Student: The target is a GIY-YIG nuclease family protein from Flavobacterium. The site takes in its N-terminus, a strand with the loop and helix that follow, and a stretch near its C-terminus.

The target sequence is: MQFCYLYIFTNVARTYLYIGATDDLTQKLEEHKLIACSSFSKEIHATHLIYFETFSKLSLAESRVAEIKKWKESQKWRLIMRANPCLSELLWLDSETTAA

The starting antibody Fv, numbered sequentially along each chain, is: VH: EVQLVESGGGLVQPGGSLRLSCAASGFTSDDDIIHWVRQAPGKGLEWVASIFLRDGGTYYADSVKGRFTISADTSKNTAYLQMNSLRAEDTAVYYCARLTIDRDDLTITEYWGQGTLVTVSS VL: DIQMTQSPSSLSASVGDRVTITCRASQSIYNNLAWYQQKPGKAPKLLIYSTRRLESGVPSRFSGSRSGTDFTLTISSLQPEDFATYYCQQRYGSTSTFGQGTKVEIK

This is the structural model for those sequences.
Amino acid sequence: MQFCYLYIFTNVARTYLYIGATDDLTQKLEEHKLIACSSFSKEIHATHLIYFETFSKLSLAESRVAEIKKWKESQKWRLIMRANPCLSELLWLDSETTAA
Amino acid sequence: EVQLVESGGGLVQPGGSLRLSCAASGFTSDDDIIHWVRQAPGKGLEWVASIFLRDGGTYYADSVKGRFTISADTSKNTAYLQMNSLRAEDTAVYYCARLTIDRDDLTITEYWGQGTLVTVSS
Amino acid sequence: DIQMTQSPSSLSASVGDRVTITCRASQSIYNNLAWYQQKPGKAPKLLIYSTRRLESGVPSRFSGSRSGTDFTLTISSLQPEDFATYYCQQRYGSTSTFGQGTKVEIK
Repeated sequence: MQFCYLYIFTNVARTYLYIGATDDLTQKLEEHKLIACSSFSKEIHATHLIYFETFSKLSLAESRVAEIKKWKESQKWRLIMRANPCLSELLWLDSETTAA
Repeated sequence: EVQLVESGGGLVQPGGSLRLSCAASGFTSDDDIIHWVRQAPGKGLEWVASIFLRDGGTYYADSVKGRFTISADTSKNTAYLQMNSLRAEDTAVYYCARLTIDRDDLTITEYWGQGTLVTVSS
Repeated sequence: DIQMTQSPSSLSASVGDRVTITCRASQSIYNNLAWYQQKPGKAPKLLIYSTRRLESGVPSRFSGSRSGTDFTLTISSLQPEDFATYYCQQRYGSTSTFGQGTKVEIK
């Protein structure tokens, strides 16, 4: 058993939300950063993780994604800001050998 | 800091029931996993059950399916293991463990209780 | 269930020795492996999760690696506080299993 995630990425300016689900958040973050590196417009690429929720199954995370996508944008931002009021990028450890 | 305290262990006859509790103090997170792990005297570790707090998803080892039920009451910051139809081979120290994701750096921290002894003997 | 075959079951070593402990999974578990240390009468302590990530406060002399379904815990220079029993644990899918443990003793 492993965590499954609902995740929310944003762009540098914090004007766009990308909402998805994954069973491998580190891989998903790397994918988003790679796509941004291959594009001339960085404002449309959401590379900054700002919110997550954990789930026991990917299908439950996907259902939560579908639920949140129906919300008004203000409701999405309120959900995020309740947990992350500064909209700070959450650091996902990409080093598998570094001690904190 | 999260601290975990197990309780509810004791001596019980085969076929009996016990309810273990795992009380946490410190903070509450909707995104934690709680595990029960047992260790028979002089033996290795055996995973028993897990519960995901956000969606209530549960998983059980084959050796306990249908007999044990894991649950959580987030308002009391407490997890439970209801053990029914106990057998001699269920004799062990039962640990609860809580796996927490740090919201700032996403590192995983795992906290363990001290364990509670369950003895199943006629 | 996914079987975890841990070896050796015990070993004797001196302070300063390099120690390696291996676990083999009966099927692919990708990087879903943890290493634990347990001292007598105490709860287990997580050392490494996700194959090679050290938990906070774990000394850098501990490291983990993988080759396919073979996983290794290495202690680069054994210290007096490292004499304990070590377990691997797989966390893949809907179940979890531990290896049988490796006791590291003073030579």

How do they meet?

Tutor: The structures and binding effects here, however believable, are computed rather than measured. Heavy CDR1 and CDR2 lie along target Glu53 to Ser56, while heavy CDR3 reaches target Phe52 and Leu90 to Leu93. Several nonpolar heavy side chains surround target Phe3, and the light CDR3 backbone hydrogen-bonds to target Met1.

Student: How would you categorise heavy D55P + Y59R + D105A?

Tutor: As strongly affinity-reducing, in the prediction. Heavy Asp55 and Tyr59 both hydrogen-bond to target Ser56 in the starting design, while heavy Asp105 only grazes the target. The variant has no reliable placement, so losing the bonds to that serine is only a plausible cause. The starting design remains the incumbent, our best so far.

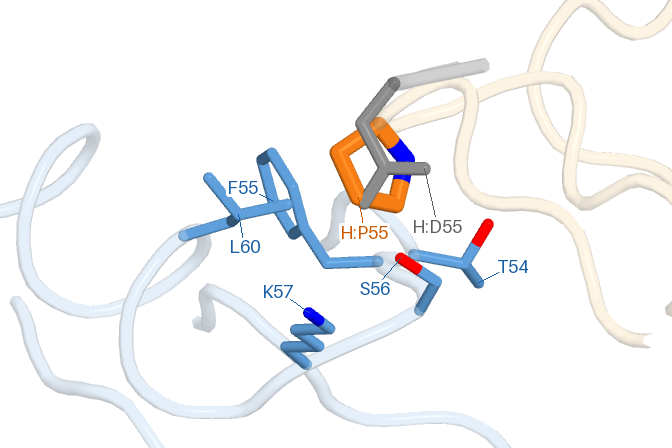
Heavy D55P, laid onto the earlier pose near target Phe55, Ser56 and Leu60, with the old side chain gray, the new one orange and target residues blue. The close-ups each come from a single predicted structure, whose polar contacts are dashed; the description keeps to bonds found in a majority of the models.

Student: Is heavy D55N + light R53V a stronger or weaker binder than the incumbent?

Tutor: A much weaker one, as modelled, with no dependable pose. Light Arg53 only brushes target Trp92 beforehand. Asparagine keeps the size of heavy Asp55 but drops its charge, so target Ser56 may prefer a carboxylate partner, although the two edits cannot be separated.

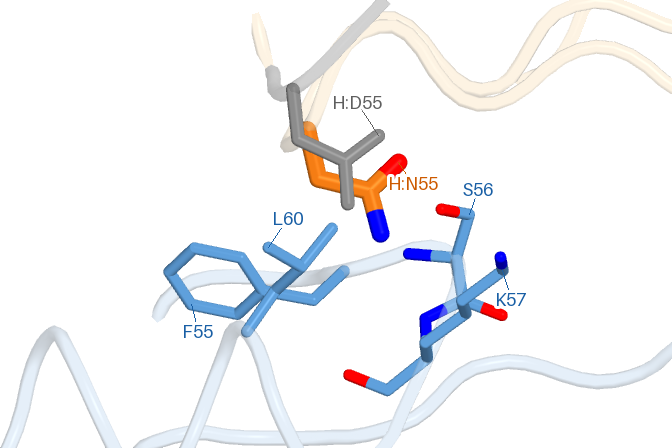
Heavy D55N, laid onto the earlier pose beside target Phe55, Ser56, Lys57 and Leu60.

Student: Is heavy R103D + light R52S likely to hurt the interaction?

Tutor: Yes, it is predicted to hurt badly. In the incumbent, heavy Arg103 rests on target Phe52 and bonds to its backbone, while light Arg52 has no lasting contact. The variant's position is uncertain. It puts four aspartates in a row in heavy CDR3, and their repulsion might distort the loop.

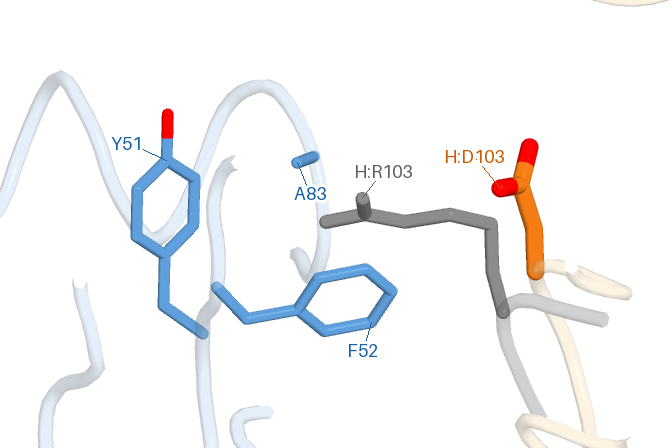
Heavy R103D with target Tyr51, Phe52 and Ala83.

Student: Consider heavy D105S + light G93R. Does it raise, lower or preserve binding?

Tutor: It raises predicted binding, and this variant becomes the incumbent. Light Arg93 keeps glycine's backbone bond to target Met1 and adds backbone bonds to target Gln2, while heavy Ser50 gains contact with that methionine. Heavy 105 stays peripheral but sheds a charge. Either a better-held N-terminus or a less acidic loop could be responsible.

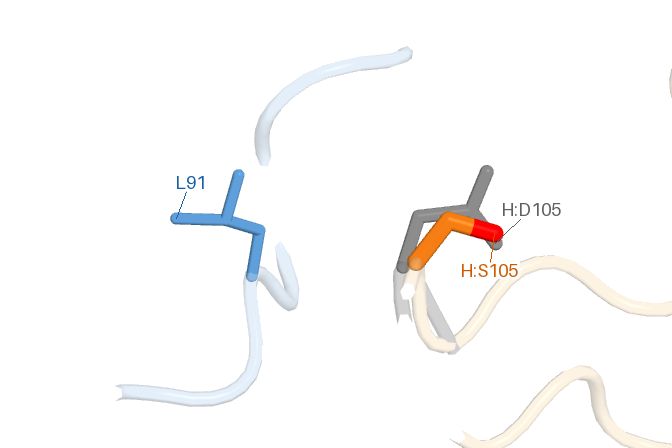
Heavy D105S beside target Leu91.

Student: Is binding diminished with heavy D31N + heavy R103G + light E55Q?

Tutor: No, it is computed to be enhanced, and all three edits carry forward. Heavy Asn31 retains aspartate's hydrogen bonds to target Thr54 and adds packing against target Phe52. Heavy Gly103 gives up arginine's hold on that phenylalanine, so the arginine appears dispensable. Light 55 makes no steady contact before or after.

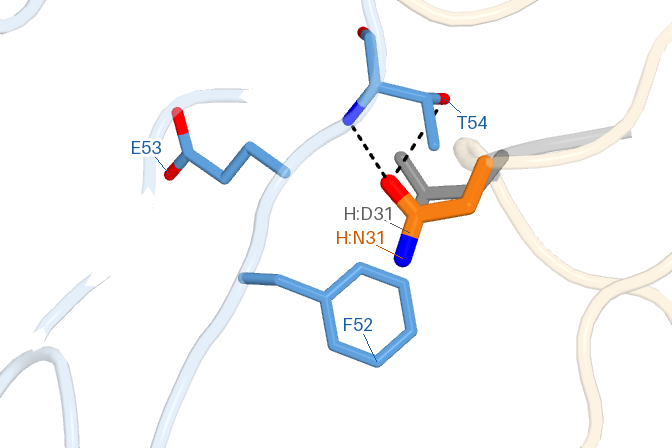
Heavy D31N with target Phe52, Glu53 and Thr54.

Student: What happens to binding with heavy G103P + heavy S105D + light R93S?

Tutor: It is expected to deteriorate. Light Ser93 keeps the backbone bond to target Met1 but loses those to Gln2. Heavy Asp105 loses serine's contact with target Leu93, and heavy Pro103, like glycine, only skims the surface. This fits the earlier gain from editing light 93 and heavy 105, without isolating either.

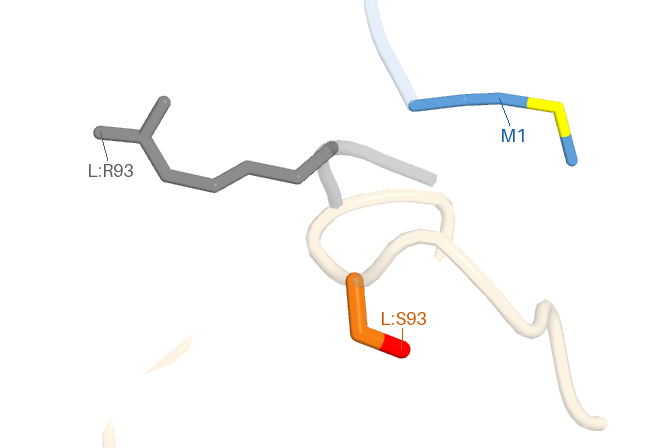
Light R93S near target Met1, with the old binder laid onto the new pose.

Student: Which category fits heavy I101W + heavy I108E + heavy E110D + light S94T?

Tutor: Affinity-enhancing, by prediction, making this the new incumbent. Heavy Trp101 keeps isoleucine's contacts with target Phe3 and Phe52 and trades target Tyr5 for Thr54. Its broad ring may suit that aromatic patch, offsetting heavy 108's reduced contact with target Phe3. Heavy 110 and light 94 make little or no contact. Elsewhere, heavy Asn31 and Thr107 gain bonds to the backbone of target Phe52 and Leu93, respectively. The credit belongs to the whole set.

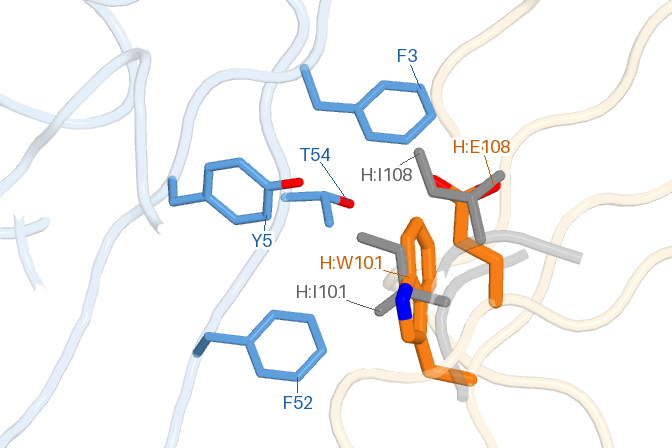
Heavy I101W + I108E with target Phe3, Tyr5, Phe52 and Thr54.

Student: Which better describes heavy G103I + light R93L + light T94V, stronger or weaker than the incumbent?

Tutor: Far weaker, as predicted. Light Leu93 lies against target Met1 but loses arginine's backbone bonds to Met1 and Gln2. The pose shifts, and heavy Ser105 and Thr107 release target Leu93. Heavy Ile103 gains packing on target Leu90 and light Val94 engages target Met1 and Phe3, apparently without compensating.

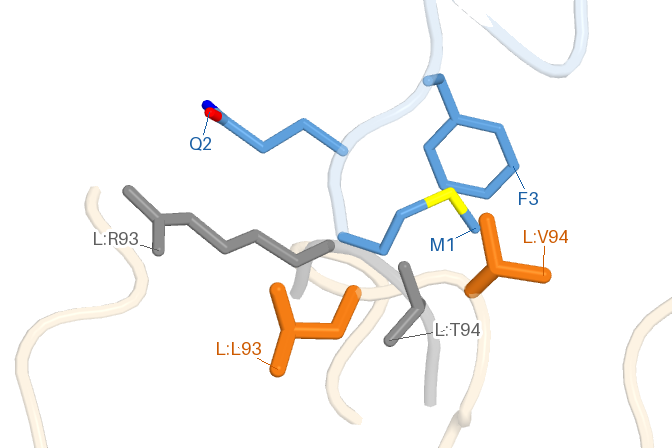
Light R93L + T94V near target Met1, Gln2 and Phe3, with the old binder laid onto the new pose.

Student: Would heavy F52L + heavy L106P + light R93S + light S96P hurt the interaction?

Tutor: Yes, the modelled damage is severe. Heavy Leu106 nestles among target Leu49, Phe52, Leu90, Leu91 and Trp92, with a backbone bond to Leu91. Proline, which lacks an amide hydrogen, keeps only the packing on Leu91. Heavy Leu52 loses target Met1, light Ser93 loses the N-terminal bonds, and the binder shifts, so several causes are possible.

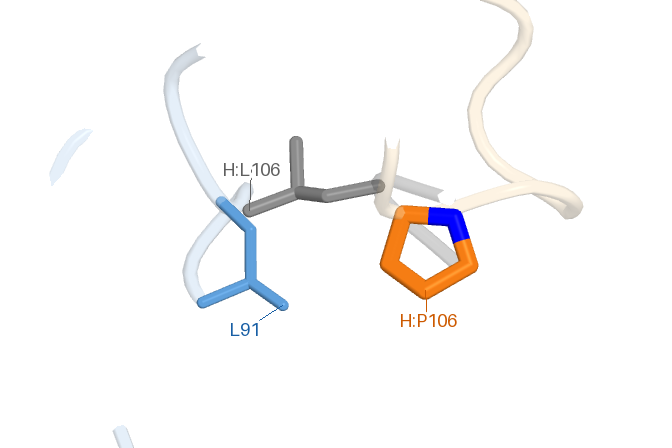
Heavy L106P beside target Leu91, with the old binder laid onto the new pose.

Student: Take heavy S105Y + L106D. Is binding raised, lowered or preserved?

Tutor: Predicted binding is lowered sharply. Heavy Asp106 still reaches target Leu90 and the Leu91 backbone but leaves Leu49, Phe52 and Trp92, probably because burying a charge in that greasy patch is costly. Heavy Tyr105 swaps target Leu93 for Phe52, Ala83 and Leu90. The pose moves, and heavy Trp101 loses target Phe3.

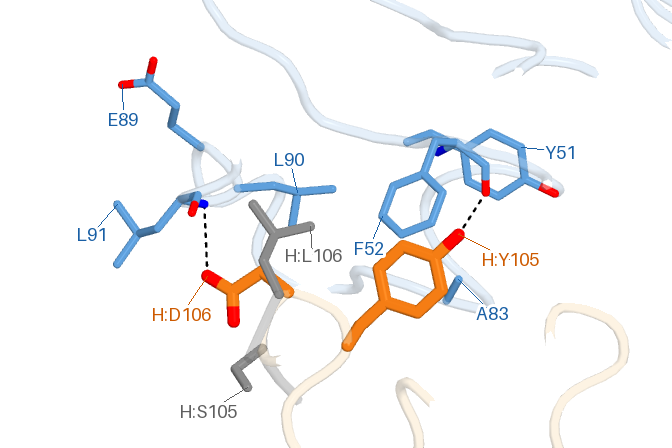
Heavy S105Y + L106D near target Phe52, Ala83, Leu90 and Leu91, with the old binder laid onto the new pose.

Student: Does heavy G103Y + S105L diminish binding?

Tutor: Yes, computed binding is diminished. Heavy Tyr103 packs against target Ala83, Asn84 and Leu90, where glycine offers little. However, heavy 105 and Thr107 lose target Leu93, and heavy Leu106 loses its packing on target Leu91. Extra bulk may pull the loop away from more useful contacts.

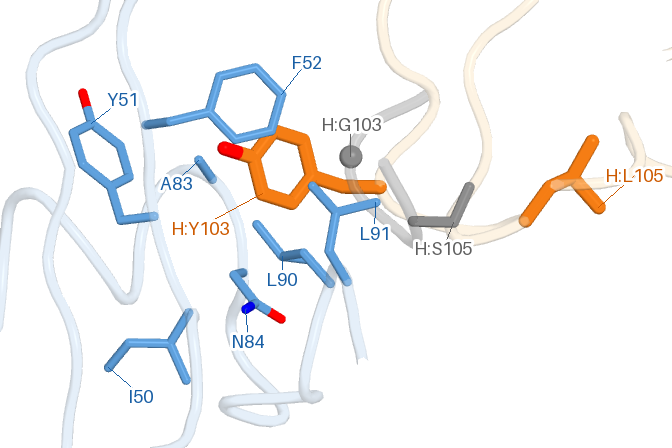
Heavy G103Y + S105L with target Phe52, Ala83, Asn84, Leu90 and Leu91.

Student: What happens when the binder carries heavy F52N + D55L?

Tutor: Binding is predicted to deteriorate greatly, and no trustworthy pose emerges. In the incumbent, heavy Phe52 spans target Met1, Phe3, Phe55 and Ser56, while heavy Asp55 bonds to that serine. Asparagine offers less nonpolar surface, and leucine's side chain cannot hydrogen-bond, so both roles probably suffer.

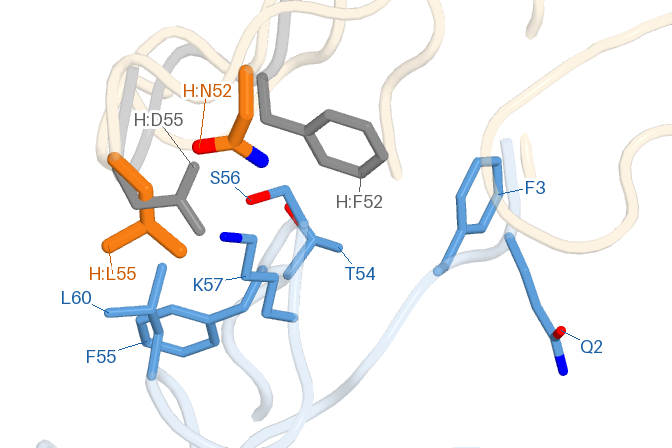
Heavy F52N + D55L, laid onto the earlier pose near target Phe3, Phe55, Ser56 and Leu60.

Student: How would you classify heavy S50Y + L106F + E108P?

Tutor: As affinity-reducing, in the model. Heavy Phe106 reaches target Tyr5 and Leu25 but leaves Leu49 and Trp92, and its backbone bond moves from target Leu91 to Leu90. Shape may therefore matter alongside greasiness. Heavy Tyr50 adds a bond to target Met1, but heavy Pro108 has no stable contact, and the hold on target Leu93 is lost.

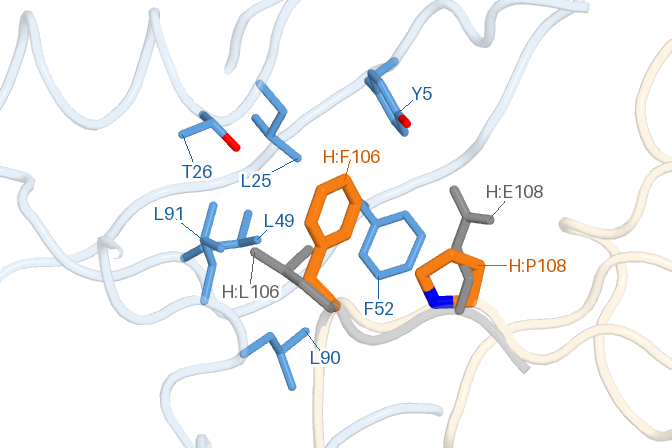
Heavy L106F + E108P with target Tyr5, Leu25, Leu49, Phe52, Leu90 and Leu91.

Student: Is heavy H35Y + heavy T107M + light L54I + light T94M likely to harm the interaction?

Tutor: Yes, the expected harm is large. In the incumbent, heavy His35 contacts target Met1, which light Thr94 grazes. Heavy Thr107 bonds to target Leu93, and the light Leu54 backbone to target Asp94. Larger residues might crowd the N-terminus, and methionine lacks threonine's hydroxyl, but the variant's placement is too uncertain to tell.

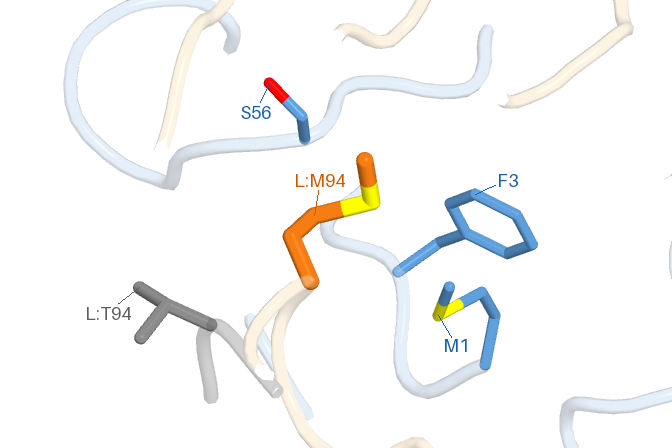
Light T94M with target Met1, Phe3 and Ser56.

Student: Consider heavy Y59W + light N32Q + light R91N. Does binding rise, fall or hold?

Tutor: It falls steeply in the prediction. Beforehand, heavy Tyr59 bonds to the target Ser56 backbone, light Asn32 touches target Gln2, and light Arg91 pairs its backbone with target Met1 and Gln2. Tryptophan removes tyrosine's hydroxyl, and the light edits may disturb the N-terminal fit, though there is no reliable pose to confirm either idea.

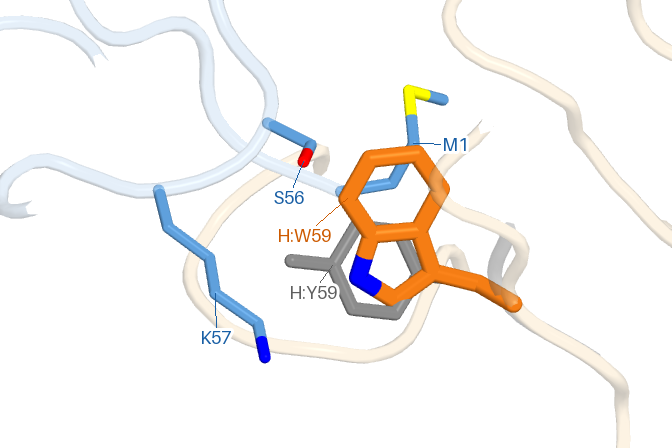
Heavy Y59W, laid onto the earlier pose near target Met1, Ser56 and Lys57.

Student: Is binding diminished in the heavy E108D + light T95R variant?

Tutor: Yes, modelled binding is greatly diminished. The edited residues' own contacts do not explain it: heavy 108 still grazes target Phe3, and light 95 keeps its backbone bond to target Met1. The effect may be indirect, since heavy Arg54 loses its salt bridge with target Glu53 and heavy Leu106 loses target Leu90.

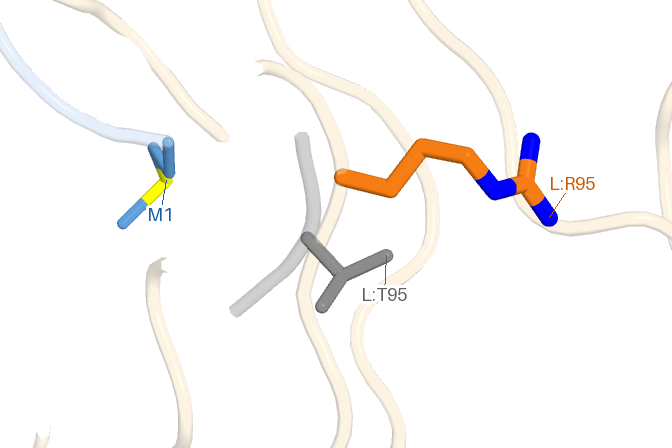
Light T95R beside target Met1.

Student: Which design is best overall?

Tutor: The incumbent carrying heavy D31N + I101W + R103G + D105S + I108E + E110D and light E55Q + G93R + S94T. It is predicted to bind far better than the start, with a confidently modelled interface.

Its sequence is: VH: EVQLVESGGGLVQPGGSLRLSCAASGFTSDNDIIHWVRQAPGKGLEWVASIFLRDGGTYYADSVKGRFTISADTSKNTAYLQMNSLRAEDTAVYYCARLTWDGDSLTETDYWGQGTLVTVSS VL: DIQMTQSPSSLSASVGDRVTITCRASQSIYNNLAWYQQKPGKAPKLLIYSTRRLQSGVPSRFSGSRSGTDFTLTISSLQPEDFATYYCQQRYRTTSTFGQGTKVEIK

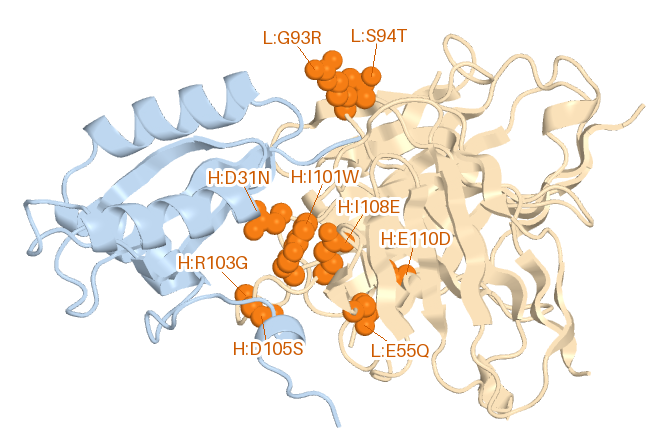
The whole final complex, with the target pale blue, the binder pale orange and side chains that differ from the start as orange spheres.

Student: What does this target want from a binder?

Tutor: The predictions favor a nonpolar core bordered by hydrogen bonds, though grouped edits make each preference an inference. Aromatic rings at heavy 52 and 101 cover target Phe3, and leucine at heavy 106 fits the patch around target Leu49, Phe52 and Trp92. Heavy Asn31, Arg54, Asp55 and Tyr59 supply polar partners from target Phe52 to Ser56. The light CDR3 backbone, with arginines at 91 and 93, holds target Met1 and Gln2. Small residues at heavy 103 and 105, with threonine at 107, go with a maintained hold on target Leu93.

The predictions disfavor replacing heavy Asp55, putting aspartate, proline or phenylalanine at heavy 106, and adding acid or bulk at heavy 103 and 105. Above all, they argue against gaining new packing at the expense of the bonds to the target's backbone.